Mutating a minibinder against a Flavobacterium regulator of nucleoside diphosphate kinase

Target sequence: MKYGGLVVEKKEYEIVKKITSKEAKAADRAQKIAIEKLLTELKSAKLLSSADMPSDAVRLNSTVTFVIADLFRKRFKIVSPEQSDIAQNKLSILSPMGLALFGYSQDDVVEWQFPSGPNTIRIIQVDQDN

Starting binder sequence: MTREELERGARDLIESFREMFQANPADIAILLREMLEQKINDTPDIDAVVREAYRVVVETVERERRAAQ

This is the structural model for those sequences.
Amino acid sequence: MKYGGLVVEKKEYEIVKKITSKEAKAADRAQKIAIEKLLTELKSAKLLSSADMPSDAVRLNSTVTFVIADLFRKRFKIVSPEQSDIAQNKLSILSPMGLALFGYSQDDVVEWQFPSGPNTIRIIQVDQDN
Amino acid sequence: MTREELERGARDLIESFREMFQANPADIAILLREMLEQKINDTPDIDAVVREAYRVVVETVERERRAAQ
Repeated sequence: MKYGGLVVEKKEYEIVKKITSKEAKAADRAQKIAIEKLLTELKSAKLLSSADMPSDAVRLNSTVTFVIADLFRKRFKIVSPEQSDIAQNKLSILSPMGLALFGYSQDDVVEWQFPSGPNTIRIIQVDQDN
Repeated sequence: MTREELERGARDLIESFREMFQANPADIAILLREMLEQKINDTPDIDAVVREAYRVVVETVERERRAAQ
């Protein structure tokens, strides 16, 4: 990991902890695994103010280009669950993919346990709104 | 690989992506078709056997999309 662990903006940390706690009761199996992984990684996350955040860290409203299993390249904006729209390349932060990417950074490799077996997600580029 | 094996792989890929992205089956099929076609187009020197395998997967994904309408 480029920064030795997750890098998360302080307000976004509180938002993500709150929404994952609320969702956990209704989460399906893949979503529960993703939530548990993220909450574990957040325990050692570097928490920064917005001004101190690196420009290449995956945040709420970041647009992320990534490659799944060294095969499939896609670009999505990471959004709140209410704004999810796969057809418009808007990916819910509460989706297993959104949870897997959050707080990682450009050039990081995310290891993920898919139903079909272990796979990787490589983060190619992170763009921020504004 | 046989055509049957490729078609099963395509259905498994659809299910994996549906879980990964938490989206309806039609949107996942569109996403996968686009990603697979992009991969085919981005690798013009791809082995003909591998290119045909990708096209079988694309055909299967499109068939599953139409069936889900």

All structures and outcomes here are computed predictions for the binding interface, not measurements.

Variant 1. What happens when the starting binder's second helix takes L to Y at position 31 and M to V at position 35? Result: Binding is predicted to weaken greatly, and the binder cannot be placed reliably. Originally, L31 rests against the target's K74 and F76, and M35 against its F72 and K74. Tyrosine may crowd this surface, or valine may fall short of it.

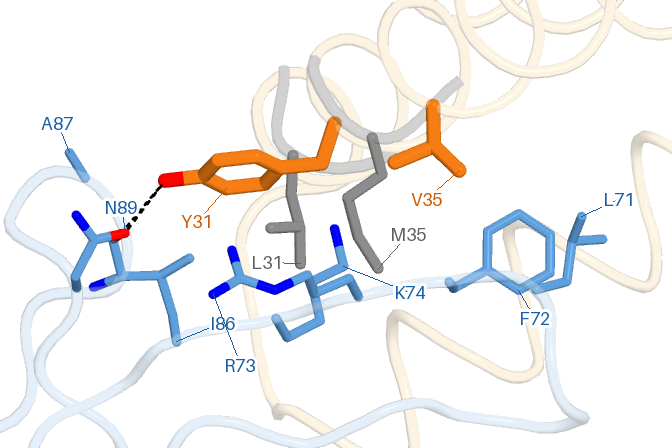
L31Y and M35V near target F72, K74 and I86, with old side chains gray, new ones orange and target residues blue. Dashes in these pictures mark polar contacts in a single prediction; the discussion ignores those that don't recur across predictions.

Variant 2. How does the binder fare with F to Y at position 21, in helix 1, and D to I at position 27, in helix 2? Result: The modelled interaction gets much weaker, with no dependable pose. Binder F21 normally sits among the target's hydrophobic F66, I68, F76, I86, L91 and M97, while D27 touches target I86. Such a pocket may accommodate a hydroxyl poorly.

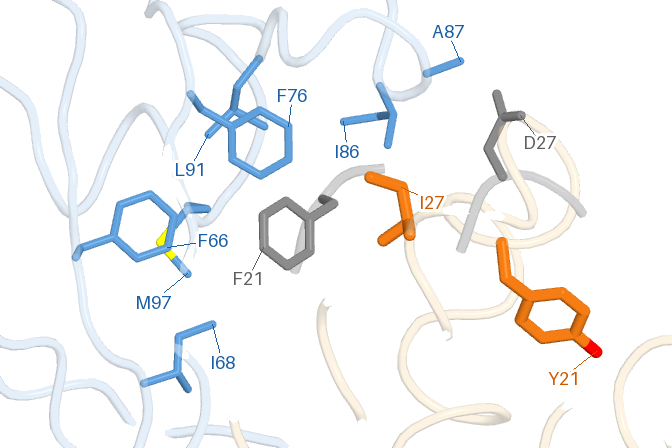
F21Y and D27I laid onto the earlier pose, near target F76, I86 and M97.

Variant 3. What follows from D to F at position 27 and E to D at position 34, both in helix 2? Result: Affinity is expected to drop sharply, and the binding arrangement becomes uncertain. The shorter aspartate may miss the salt bridge that binder E34 makes with target K74, or phenylalanine may fit badly beside target I86.

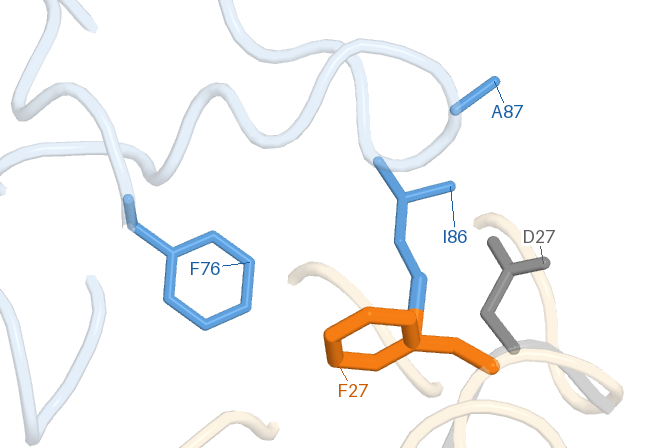
D27F near target F76, I86 and A87.

Variant 4. What is the effect of F to I at position 21 with D to Y at position 27? Result: The pair is predicted to destabilize the complex severely, leaving no trustworthy pose. Isoleucine is hydrophobic but may not fill the target pocket as a flat ring does. The added bulk beside target I86 could also contribute.

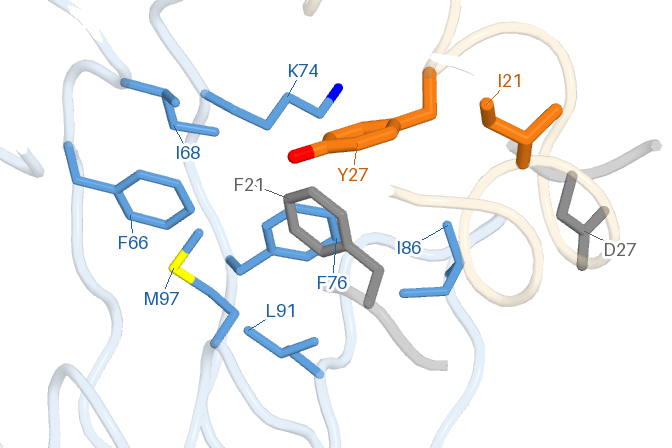
F21I and D27Y laid onto the earlier pose, near target F66, F76 and I86.

Variant 5. What do two loop mutations, Q to M at position 22 and K to I at position 39, do? Result: Predicted binding stays about the same, so the starting design is retained. Binder M22 gives up glutamine's hydrogen bonds to target D28 and Q31 but lies against target Q31, S95 and P96. Binder I39 touches target L71, as the lysine does. Elsewhere, the binder gains contact with target A30, A87 and P115 and loses some with F76 and I86, so gains and losses may cancel.

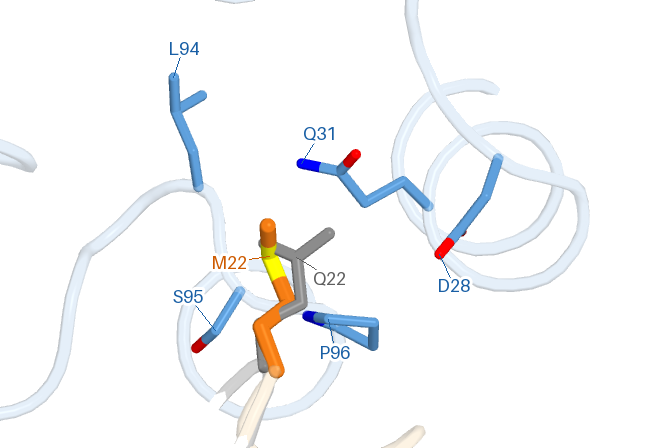
Q22M near target D28, Q31, S95 and P96.

Variant 6. What if Q to M at position 22 accompanies D to Y at position 27? Result: This is expected to hurt binding badly, and no convincing pose emerges. Binder M22 is tolerated in variant 5, which casts suspicion on the tyrosine beside target I86, though that mutation is not tested alone.

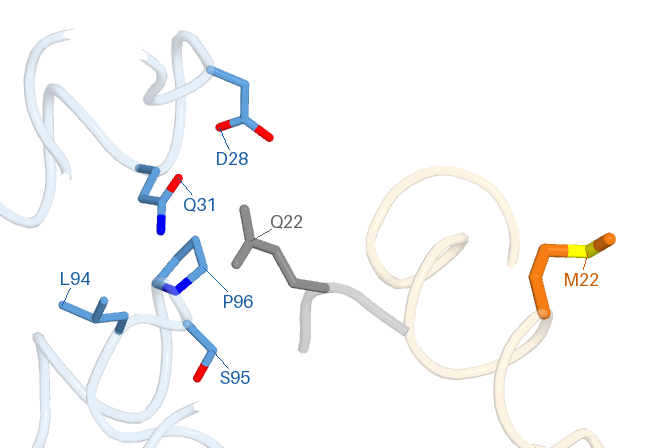
Q22M laid onto the earlier pose, near target D28, Q31 and P96.

Variant 7. How does F to L at position 21 combine with Q to M at position 22? Result: Modelled binding is far weaker, and the binder's placement is in doubt. Losing both the ring in the hydrophobic pocket and the hydrogen bonds to target D28 and Q31 may leave this stretch poorly anchored.

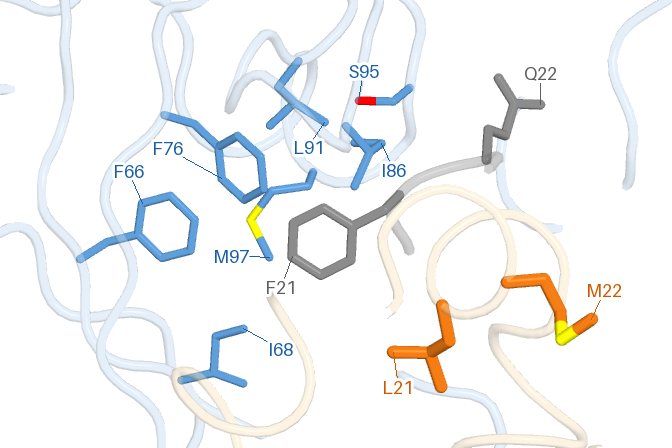
F21L and Q22M laid onto the earlier pose, near target F76, S95 and M97.

Variant 8. And F to L at position 21 with M to V at position 35? Result: The mutations are expected to reduce affinity. Binder L21 still meets target F76, L91 and M97, but no longer F66, I68 or I86. Binder V35 keeps target F72 and loses K74. Both side chains are smaller, and the looser packing probably explains the decline.

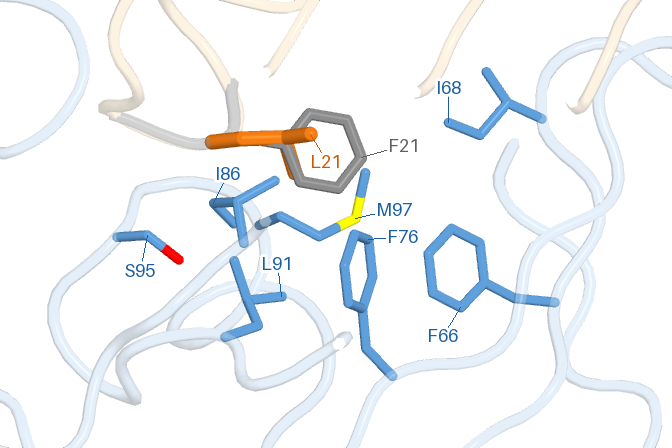
F21L near target F66, I68, F76, L91 and M97.

Variant 9. What comes of M to L at position 20, in helix 1, and D to A at position 27? Result: A large loss of affinity is predicted, without a reliable pose. Binder M20 normally nestles against target I68, M97 and F114 and forms a backbone-to-backbone hydrogen bond with M97. Branched leucine might disturb that fit, while alanine removes an aspartate that may steady the start of helix 2.

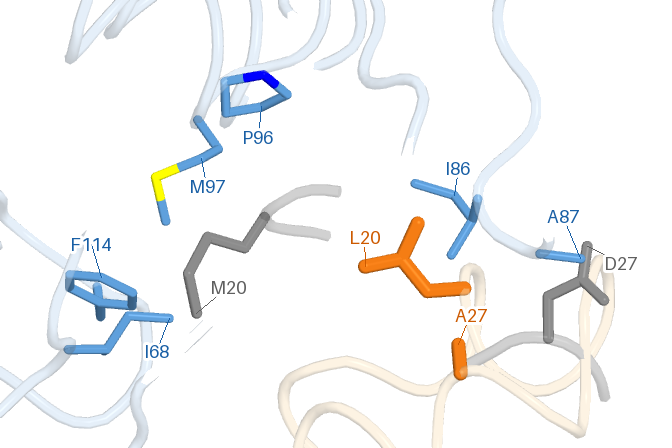
M20L and D27A laid onto the earlier pose, near target I68, I86, M97 and F114.

Variant 10. How does helix 2 respond to D to M at position 27 and L to A at position 31? Result: The modelled complex is much less stable, and its geometry is uncertain. Alanine probably cannot cover target K74 and F76 as leucine does, and a methionine near target I86 brings no evident compensation.

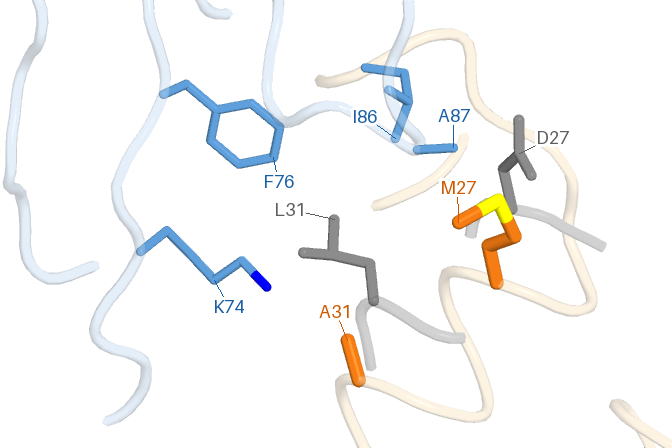
L31A and D27M near target K74, F76 and I86.

Variant 11. What about F to V at position 17, in helix 1, and L to E at position 31? Result: These are predicted to weaken binding drastically, with no credible placement of the binder. Valine removes the ring that leans on target F72, and glutamate puts a charge where leucine meets target K74 and F76. Either could erode the hydrophobic contact.

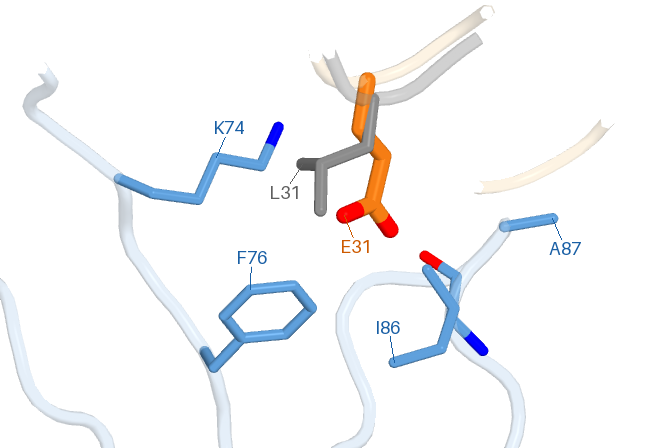
L31E laid onto the earlier pose, near target K74 and F76.

Variant 12. What happens with N to T at position 24, in the loop after helix 1, and V to A at position 57, in helix 3? Result: The pair is predicted to strengthen binding greatly, and this becomes the best design so far. Neither position touches the target consistently, before or after. Binder D12, E19 and I30 gain contact with target P115, A30 and A87, respectively. Binder F21 and A23 ease away from target I86, and L31 from target F76. Similar shifts bring no benefit in variant 5, so the contacts do not explain the gain. An effect on the binder's own fold is possible.

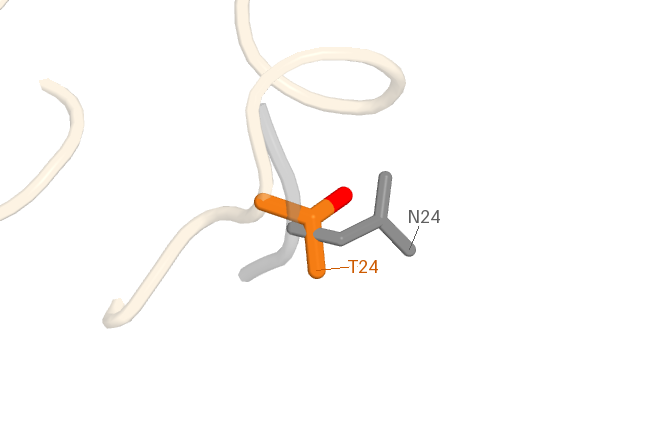
N24T, with no target residue close enough to be drawn.

Variant 13. Building on variant 12, what do E to Y at position 19, in helix 1, and Q to D at position 38, in helix 2, do? Result: The modelled interaction gets weaker. Binder Y19 keeps target A30 and adds P115. Binder D38 forms a salt bridge with target R73 but loses glutamine's contact with F72 and its hydrogen bond to the R73 backbone. Binder M20 and F21 also lose target W112 and F66, respectively. The new contacts apparently do not repay these losses.

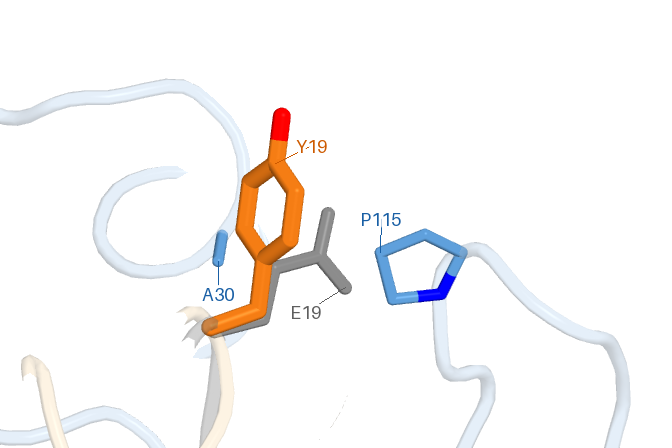
E19Y near target A30 and P115.

Variant 14. What is the outcome of E to Q at position 19 with D to F at position 42, in the loop after helix 2? Result: Affinity is expected to be enhanced, and both mutations join T24 and A57 in the best design so far. Binder Q19 touches target A30, as the glutamate does. Binder D42 has no steady partner in variant 12, and F42 only grazes target L71. However, binder M35 now reaches L71, and binder N41 hydrogen-bonds to the backbone of target D70. These additions may explain the gain, though neither mutation can be credited alone.

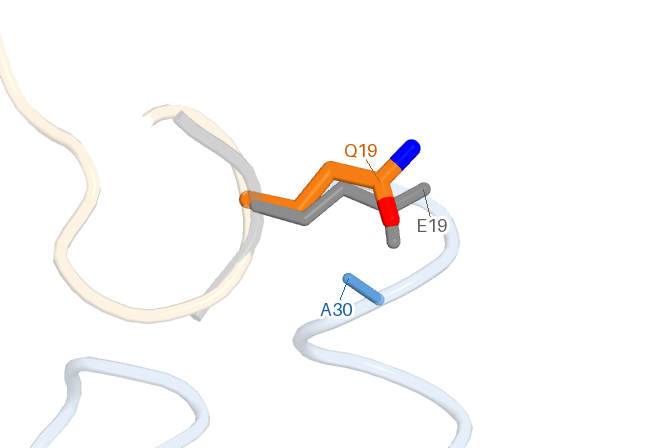
E19Q near target A30.

Variant 15. Starting from variant 14, how do A to Y at loop position 23 and Q to M at position 38 fare? Result: They are predicted to destabilize the complex substantially. Binder Y23 presses on target I86, which alanine only brushes. But M38 has no lasting contact, whereas glutamine lies against target F72 and R73 and hydrogen-bonds to the R73 backbone. Contacts with target A87 and S95 also disappear. Like variant 13, this suggests that the glutamine's reach and amide group matter.

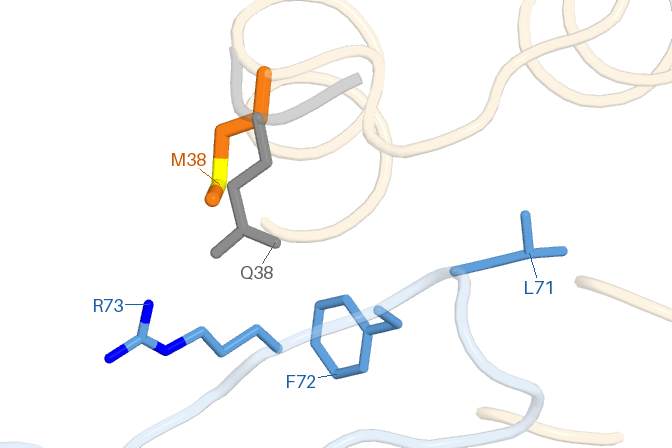
Q38M near target L71, F72 and R73.

Variant 16. What follows from F to K at position 21 and M to L at position 35? Result: Expected affinity falls steeply, and the pose cannot be trusted. Lysine would bring a charge into the target's hydrophobic pocket, which is usually costly. Leucine may also fail to match methionine's fit against target L71 and F72.

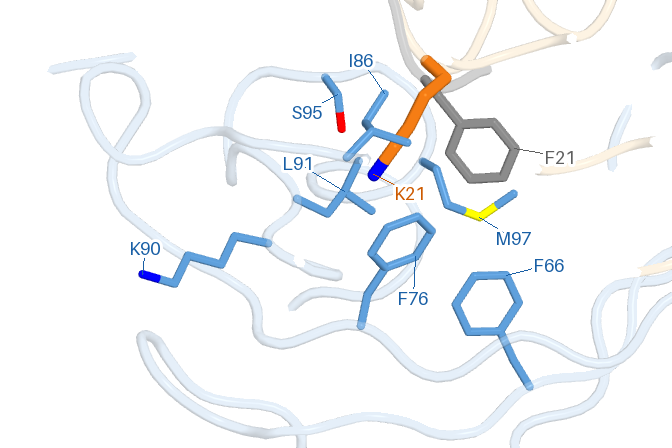
F21K laid onto the earlier pose, near target F66, F76, L91 and M97.

Variant 17. What if F to Y at position 21 comes with I to Y at position 30, in helix 2? Result: The mutations are expected to hurt binding. Binder Y21 retains target F76, L91 and M97 but loses F66 and I68, perhaps because its hydroxyl prevents the ring from seating fully. Binder Y30 trades isoleucine's packing against target A87 for glancing contacts with K74, I86, A87 and N89.

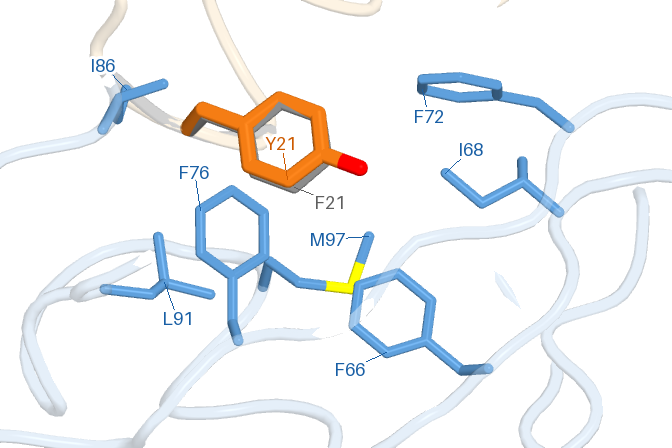
F21Y near target F66, I68, F76, L91 and M97.

Variant 18. How do D to Y at position 27 and L to E at position 31 affect the best design so far? Result: Binding is predicted to weaken. Binder Y27 still touches target I86, so tyrosine can be accommodated here. Binder E31 keeps target F72 and K74 and forms a salt bridge with K74, but loses I86. Elsewhere, binder F21 gains target I86 and loses F66, and contacts with target A87 and S95 vanish. The salt bridge seems insufficient to offset the lost packing.

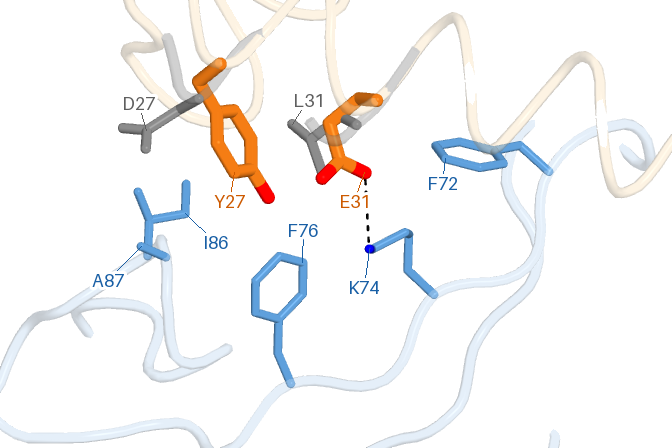
L31E and D27Y near target F72, K74 and I86.

The best design overall is variant 14, which carries E to Q at position 19, N to T at position 24, D to F at position 42 and V to A at position 57. It is predicted to bind much more strongly than the starting design, with a confidently modelled interface.

Final binder sequence: MTREELERGARDLIESFRQMFQATPADIAILLREMLEQKINFTPDIDAVVREAYRVAVETVERERRAAQ

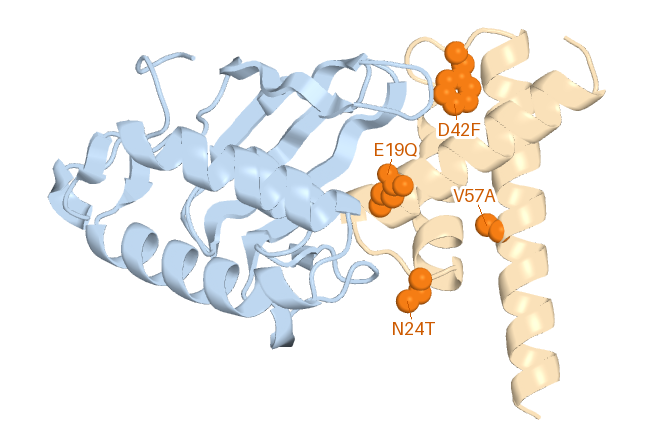
The whole final complex, with the target pale blue, the binder pale orange and side chains that differ from the start as orange spheres.

What does this target want from a binder? The predictions favor a hydrophobic center: phenylalanine at binder position 21 for the pocket of target F66, I68, F76, L91 and M97, and methionine at position 20 against target I68, M97, W112 and F114. Binder F17, L31 and M35 supply nonpolar cover around target F72. At the edges, they favor E34 for its salt bridge with target K74, Q38 for its hydrogen bond to the target R73 backbone, and D27 beside target I86. Binder positions 22 and 39 appear more tolerant, accepting methionine and isoleucine together.

The predictions argue against smaller or more polar residues at position 21, replacing D27, L31, M35 or Q38, and trading packing for a new salt bridge. Because the mutations come in pairs, each single-position preference remains an inference. Both predicted gains come from positions with little or no target contact, so the results favor preserving the central contacts while varying the residues around and behind them.